Biochemist: The target is the toxin RelE4 from Pseudomonadota, with this sequence: MHSLVWKKQALADLLKIVQHIAQDNPDAAEALADDIEAKVGKLREFPEMYNPGRKRGTRELVAHENYIVVYRVTVKRVDVLRVKHAAQQWP

The binder is a nanobody, starting from this sequence: QLQLVESGGGLVQAGGSLRLSCTASGSARYSGWFRQGPGKEREFVAYILIALGLAYYADSVKGRFTISRDNAKNTLYLQMNSLKSEDTAVYYCAARPRGGSGDRVWGKGTRVTVSS

Backbone model:
């Protein structure tokens, strides 16, 4: 199994997103956070189950309603790098 | 069936502090705290993502309220500082049963009254 590391920027991205959504739709914010945590958690077992990402050396998983988690797989570790809305510029 | 019990509510003067507690009867994934003021809809106060170490808050309470959890006691807390009259409400905790099959469960609430 790979270890899973959330980088500071990915946590900040997620916090910004869910805090914004929660002001008007707290149920949707919780659902998104739960979906992301569940899908990212599976990366320990299946680190390469999602497609290669737009930035070289990364992969992207699609979460709840057009959110994208950008991550990188190394020998024994998965680094969660960013969380972005699909409409946001990336890279 | 998962049950949640809130405590710690009461009457407090504006500018004061209270700490609310929520204890689950079994294994639970806490969502956070909500409140319902007189004649108002239930509104979000604070959420917690324990596995990620994240917490987020309604704009109206940011900087004054802090959500936390005591893992050993399976207890969720809401520390409320610098209380205002508009914080007067019944406060509810919310959680989901561990195992993912249940809807969000609510406690019966604890009343907070902030007097001027």
């Amino acid at each position: 199994m790979h270890s899973l590391v959330w980088k500071k920027q990915a946590l900040a991205d997620l916090l910004k997103i869910v805090q914004h959504i929660a002001q008007d739709n707290p149920d949707a914010a919780e659902a998104l956070a739960d979906d992301i945590e569940a899908k990212v958690g599976k990366l320990r077992e299946f680190p390469e189950m999602y497609n290669p990402g737009r930035k070289r050396g990364t992969r992207e998983l699609v979460a709840h309603e057009n959110y994208i988690v950008v991550y990188r797989v190394t020998v024994k570790r998965v680094d969660v790098l960013r969380v972005k809305h699909a409409a946001q510029q990336w890279p | 069936q998962l049950q949640l019990v809130e405590s710690g509510g009461g009457l407090v003067q504006a500018g004061g502090s209270l700490r609310l507690s929520c204890t689950a009867s079994g294994s639970a994934r806490y969502s956070g705290w909500f409140r319902q003021g007189p004649g108002k809809e239930r509104e979000f106060v604070a959420y917690i993502l324990i596995a990620l170490g994240l917490a987020y808050y309604a704009d109206s309470v940011k900087g004054r309220f802090t959500i936390s959890r005591d893992n050993a006691k399976n207890t969720l807390y809401l520390q409320m500082n610098s209380l205002k009259s508009e914080d007067t409400a019944v406060y509810y905790c919310a959680a989901r049963p561990r195992g993912g099959s249940g809807d969000r469960v609510w406690g019966k609430g604890t009343r907070v009254t902030v007097s001027s």

Where does it sit?

Structural biologist: Mostly against the target's helices. Target Trp6, on a strand, joins Leu11, Leu14, Leu15 and Val18 in a hydrophobic patch, beside the acidic Asp27, Glu30, Asp34 and Glu37. The structures and binding changes are all computed, not measured. Numbering runs sequentially along each chain, without an antibody scheme, and every mutation is in the binder.

Biochemist: Binder Ala55 grazes target Leu15, and binder Arg104 forms salt bridges with target Asp27 and Glu30. Would A55Y with R104N tighten or loosen the grip?

Structural biologist: Loosen it greatly, by prediction. No reliable pose emerges. Asparagine gives up the charge that suits those acids, and tyrosine may be too bulky, so either could be responsible.

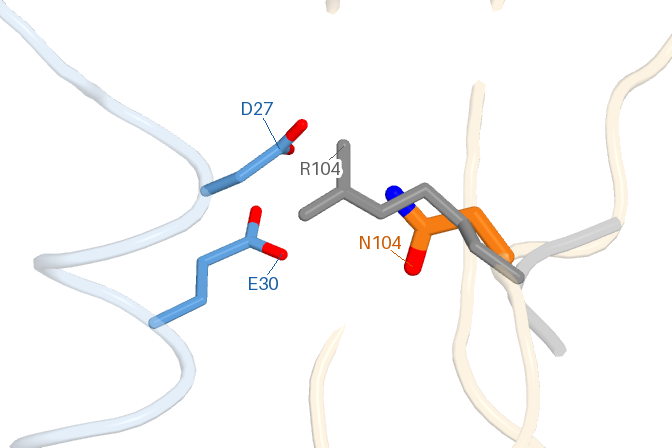
R104N near target Asp27 and Glu30, with the old side chain gray, the new one orange and target residues blue. Each close-up shows one of several predicted models, with close polar atoms joined by dashes; some don't hold up in repeat predictions, and the text doesn't count them.

Biochemist: Binder Leu54 rests on target Leu11 and Leu14, while binder Arg96 pairs with target Glu30. Do L54E and R96H make a better or a worse binder?

Structural biologist: A far worse one, as modelled, with no dependable placement. Plausibly glutamate is costly to bury among leucines, while mostly neutral histidine replaces a salt-bridging arginine poorly.

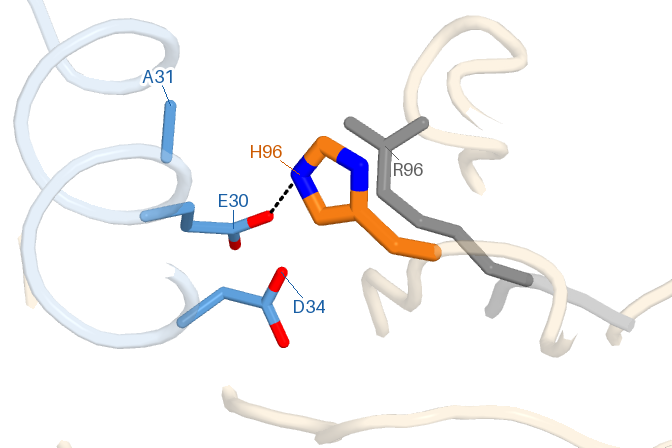
R96H beside target Glu30, Ala31 and Asp34.

Biochemist: Binder Arg29 bridges to target Asp34, and binder Leu49 lies against target Ala33. Is R29Y with L49N expected to enhance or reduce affinity?

Structural biologist: Neither is expected, so the start remains the running best. The tyrosine hydrogen-bonds to target Glu37 and the Asp34 backbone, while the asparagine only skims the surface. Binder Ser31 loses its hydrogen bond to target Glu30, but binder Tyr30, Ala51 and Leu52 gain packing. The gains and losses may cancel.

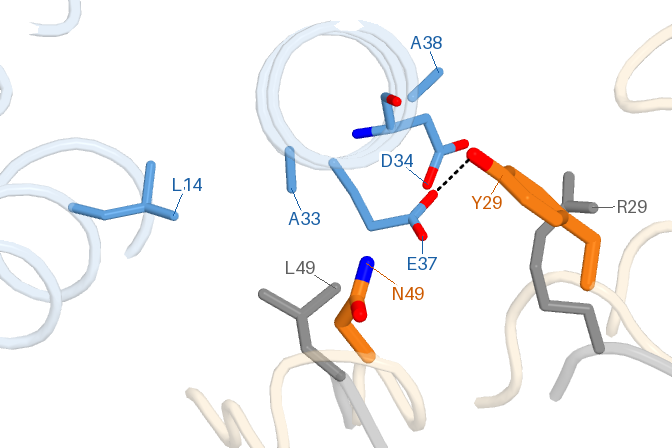
R29Y and L49N near target Ala33, Asp34 and Glu37.

Biochemist: Binder Ala51 just reaches target Glu37, and binder Tyr56 lies across target Leu15, Val18, Gln19 and Ala22. Do A51L and Y56R make the binder stick better?

Structural biologist: No, predicted binding is much worse, and the pose is uncertain. Arginine probably suits that largely nonpolar surface less than a ring does, though the larger leucine could also interfere.

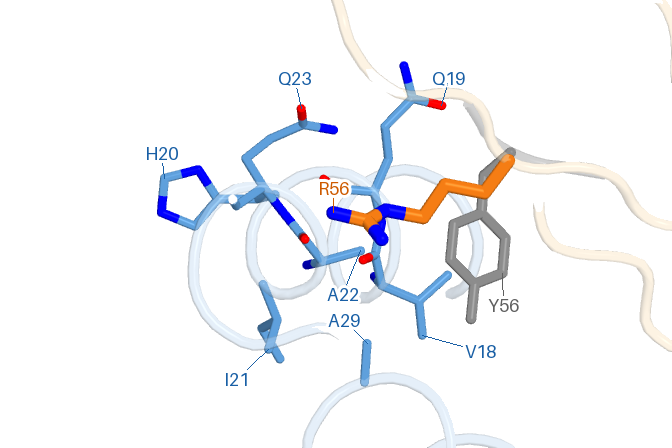
Y56R, laid onto the earlier design's pose, near target Val18, Gln19 and Ala22.

Biochemist: True or false: A51R with Y56N, replacing the same glancing alanine and well-packed tyrosine, weakens the binder.

Structural biologist: True, it is predicted to be far weaker, again without a trustworthy pose. Asparagine is probably too small and polar to cover the tyrosine's patch, but binder position 51 also grows, so the causes remain entangled.

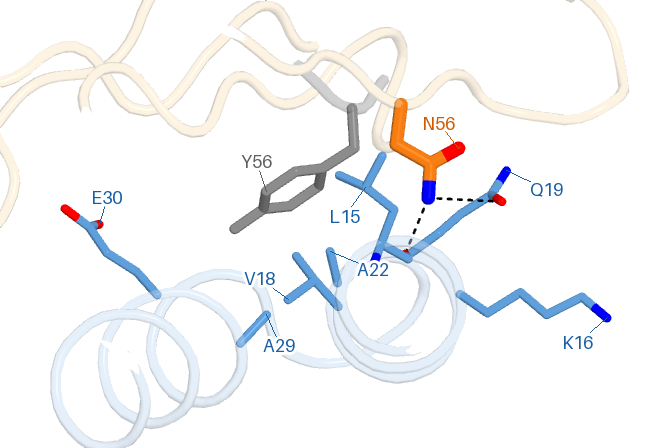
Y56N near target Leu15, Val18, Gln19 and Ala22.

Biochemist: Binder Gly100 has no lasting contact with the target. Would G100Y tighten or loosen the grip?

Structural biologist: Tighten it, the model says, and this mutant becomes the running best. The tyrosine makes no steady contact either, so contacts don't explain the gain. Replacing a flexible glycine might restrain the loop.

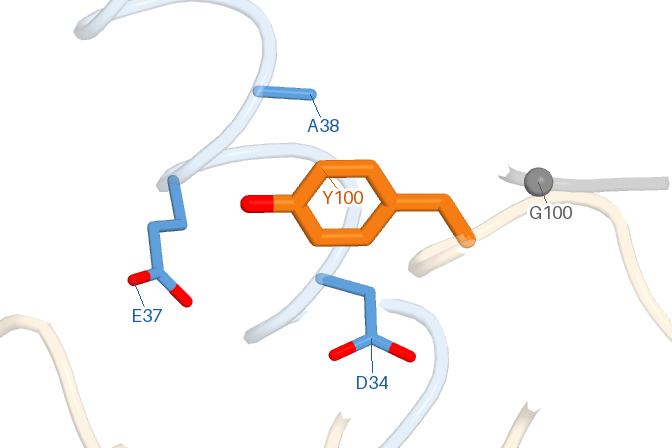
G100Y, with the old binder laid onto the new pose, near target Asp34, Glu37 and Ala38.

Biochemist: Binder Arg29 now bridges target Asp34 and Glu37, and binder Leu49 still meets target Ala33. Do R29G and L49F give a better or a worse binder?

Structural biologist: A much worse one in the prediction, which cannot place it confidently. Glycine cannot make those salt bridges, and phenylalanine may crowd the helix. Either could account for the drop.

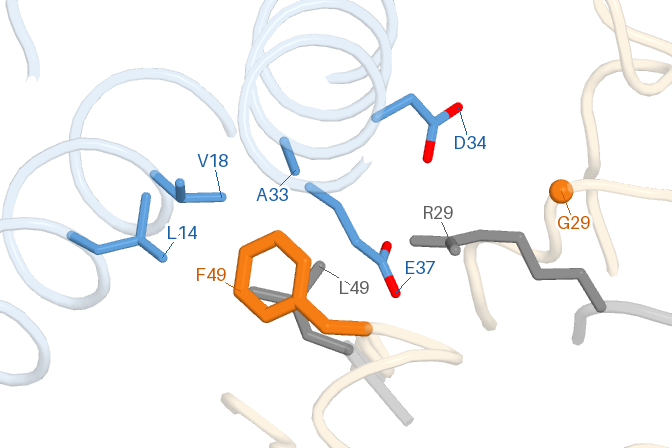
L49F and R29G near target Ala33, Asp34 and Glu37.

Biochemist: Back to binder Ala55, which brushes target Leu15. Is A55F alone expected to enhance or reduce affinity?

Structural biologist: It is expected to reduce it sharply. The ring finds no stable contact and the pose shifts. Some contacts form elsewhere, but binder Tyr57 loses its backbone hydrogen bonds to target Gln19 and Gln23, as does binder Asp59 to Gln23. Position 55 apparently needs to stay small, which also fits the A55Y mutant.

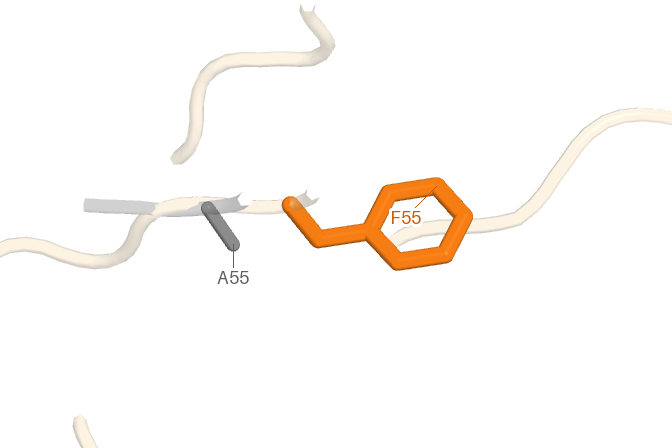
A55F, with no target residue close enough to be drawn.

Biochemist: Binder Arg29 pairs with target Asp34 and Glu37, while binder Gly102 has no regular partner. Do R29K and G102R make it stick better?

Structural biologist: No, predicted binding stays roughly where it was, and neither mutation is kept. Lysine retains only the bridge to target Asp34, and binder Tyr30 gains packing against target Glu30. The new arginine finds no steady partner, suggesting that extra positive charge does little unless it reaches an acid.

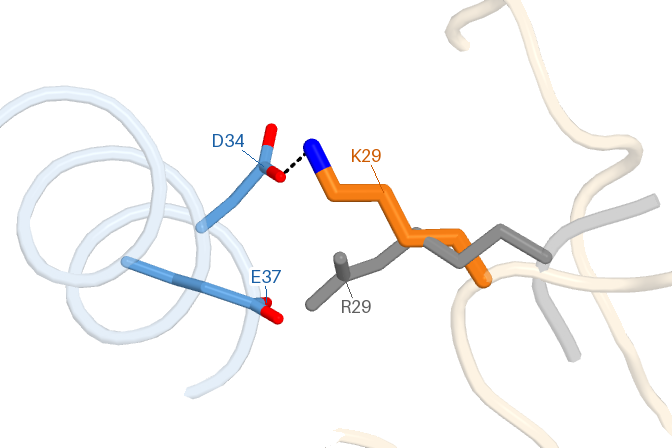
R29K beside target Asp34 and Glu37.

Biochemist: True or false: R29K with Y100D weakens the binder, changing that same bridging arginine and a tyrosine with no settled contact.

Structural biologist: False; computed binding barely shifts, and the running best stands. Lysine again bridges to target Asp34, and the aspartate engages nothing consistently. Binder position 100 therefore seems not to require an aromatic ring.

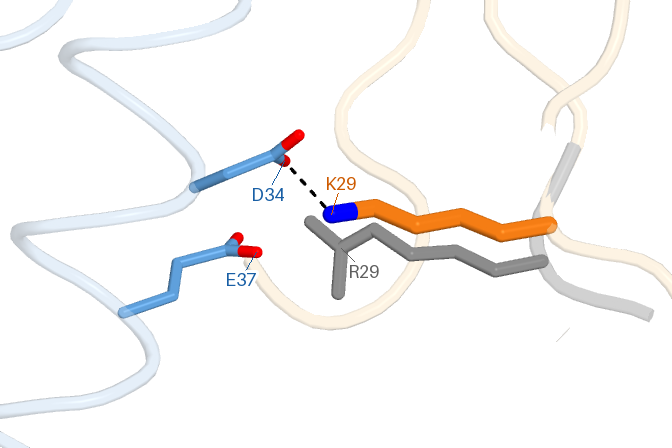
R29K with target Asp34 and Glu37.

Biochemist: Binder Leu54 leans on target Leu11, while binder Gly99 and Tyr100 lack stable contacts. Would L54F, G99D and Y100S together tighten or loosen the grip?

Structural biologist: Loosen it considerably, as modelled. Phenylalanine meets target Leu14 and Leu15 instead of Leu11, and both loop positions remain unengaged. The ring may fit less well, or the loop may suffer from its new shape or a negative charge near an acidic surface.

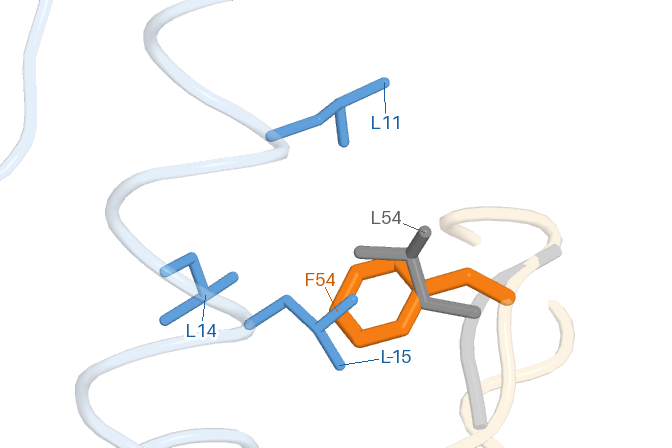
L54F against target Leu11, Leu14 and Leu15.

Biochemist: Binder Leu52 touches target Trp6 and Leu11, and binder Arg29 still bridges target Asp34 and Glu37. Do R29K and L52F make a better or a worse binder?

Structural biologist: A better one, by prediction, and both join G100Y in the running best. Phenylalanine keeps the leucine's contacts and adds target Leu14, Ala33 and Glu37, while lysine holds target Asp34. Binder Tyr30 and Leu54 also gain packing, on target Glu30 and Leu15 respectively. Fuller coverage of the hydrophobic patch is a plausible reason, since the earlier R29K mutants change little, but neither mutation appears alone.

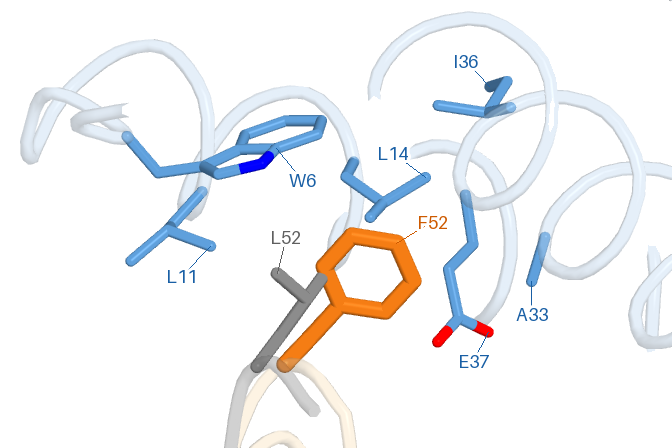
L52F among target Trp6, Leu11, Leu14, Ala33 and Glu37.

Biochemist: Binder Tyr30 now touches target Glu30 and Asp34 and hydrogen-bonds to Glu37. Binder Tyr47 packs against and hydrogen-bonds to target Glu30, and binder Phe52 covers the patch just described. Are Y30H, Y47R and F52M expected to enhance or reduce affinity?

Structural biologist: They are expected to enhance it, and all three enter the running best. Binder Arg47 still touches target Glu30 and forms a salt bridge with Asp34, while binder Lys29 switches its bridge to target Glu37. Methionine keeps the phenylalanine's contacts except target Ala33, and histidine has no steady partner. Binder Ser31 gains a hydrogen bond to target Glu30. Giving each acid a positive partner may help, though the credit cannot be divided.

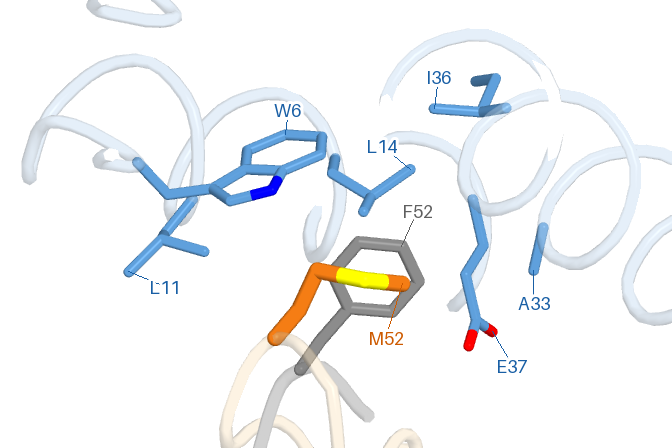
F52M among target Trp6, Leu11, Leu14 and Glu37.

Biochemist: Binder Lys29 touches target Asp34 and bridges to Glu37, binder Leu54 nestles among target Leu11, Leu14 and Leu15, and binder Arg96 pairs with target Glu30. Do K29Y, L54Y and R96K make it stick better?

Structural biologist: No, modelled binding is far worse. Binder Tyr29 disengages and Tyr54 misses target Leu11, although binder Lys96 bridges target Glu30 and Asp34. Other contacts appear, but binder Ser31 and Leu49 lose theirs with target Glu30 and Ala33. The losses presumably dominate. Tyrosine at 29 is tolerated in an earlier mutant, so any cost there would depend on context.

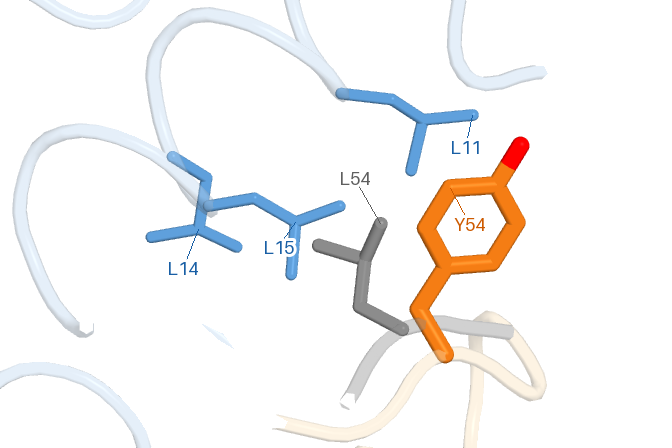
L54Y against target Leu11, Leu14 and Leu15.

Biochemist: True or false: K29Y, L54M and R96K, starting from those same salt bridges and leucine contacts, weaken the binder.

Structural biologist: True, it is computed to be much weaker. Methionine also misses target Leu11, and binder Tyr29 again lacks a partner. Binder His30 gains a hydrogen bond to target Asp34, but binder Lys96 bridges only to that aspartate, and binder Ser31 lets go of target Glu30. This mutant shares K29Y and R96K with the previous one, so position 54 cannot be singled out.

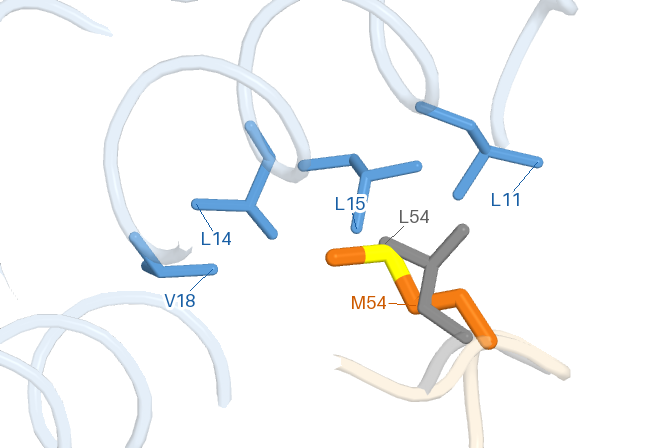
L54M near target Leu11, Leu14, Leu15 and Val18.

Biochemist: Binder Ala51 now sits against target Glu37. Would A51Y tighten or loosen the grip?

Structural biologist: Loosen it markedly, in the prediction. Tyrosine still touches that glutamate, and binder Lys29 loses its packing on target Asp34, which hardly explains so large a drop. Crowding is possible, and would fit the mutants carrying leucine or arginine here.

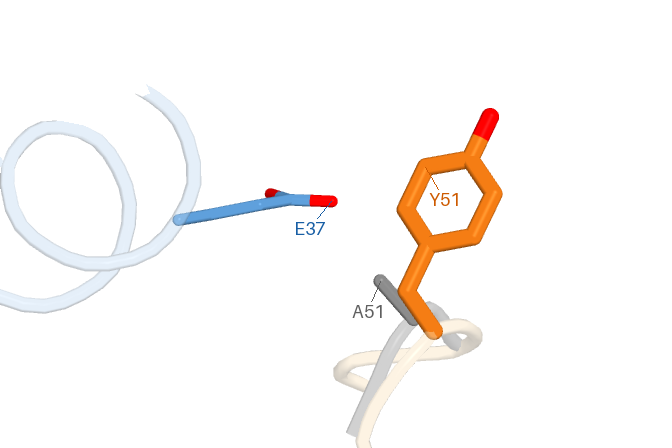
A51Y beside target Glu37.

Biochemist: Which design comes out best overall?

Structural biologist: The one carrying R29K, Y30H, Y47R, L52M and G100Y relative to the start. It is predicted to bind far better, with a confidently modelled interface. Its sequence is: QLQLVESGGGLVQAGGSLRLSCTASGSAKHSGWFRQGPGKEREFVARILIAMGLAYYADSVKGRFTISRDNAKNTLYLQMNSLKSEDTAVYYCAARPRGYSGDRVWGKGTRVTVSS

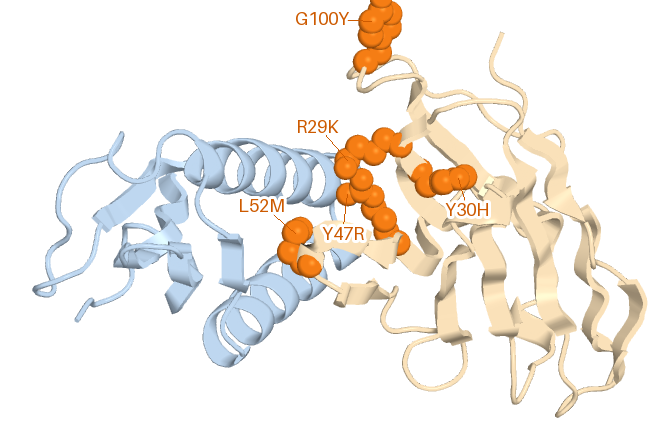
The whole final complex, with the target pale blue, the binder pale orange and side chains that differ from the start as orange spheres.

Biochemist: So what does this target want from a binder?

Structural biologist: The predictions favor positive side chains that reach its acids: binder Arg104 at target Asp27 and Glu30, Arg96 at target Glu30, Arg47 at target Asp34, and Lys29 at target Glu37. Alongside, they favor nonpolar cover, with methionine or phenylalanine at binder position 52 near target Trp6, leucine at 54 among the target's leucines, and tyrosine at 56 over target Val18 and Ala22. Binder Phe44 and Leu49 add packing, while Ser31 and the backbones of Tyr57 and Asp59 supply hydrogen bonds. Tyrosine is preferred to glycine at binder position 100, for unclear reasons.

The clearest thing to avoid is bulk at binder positions 51 and 55, where a single aromatic replacement sharply lowers predicted binding. Every mutant replacing binder Leu54, Tyr56, Arg96 or Arg104 also fares far worse, though always alongside other mutations, so the predictions favor keeping those residues with less certainty about each.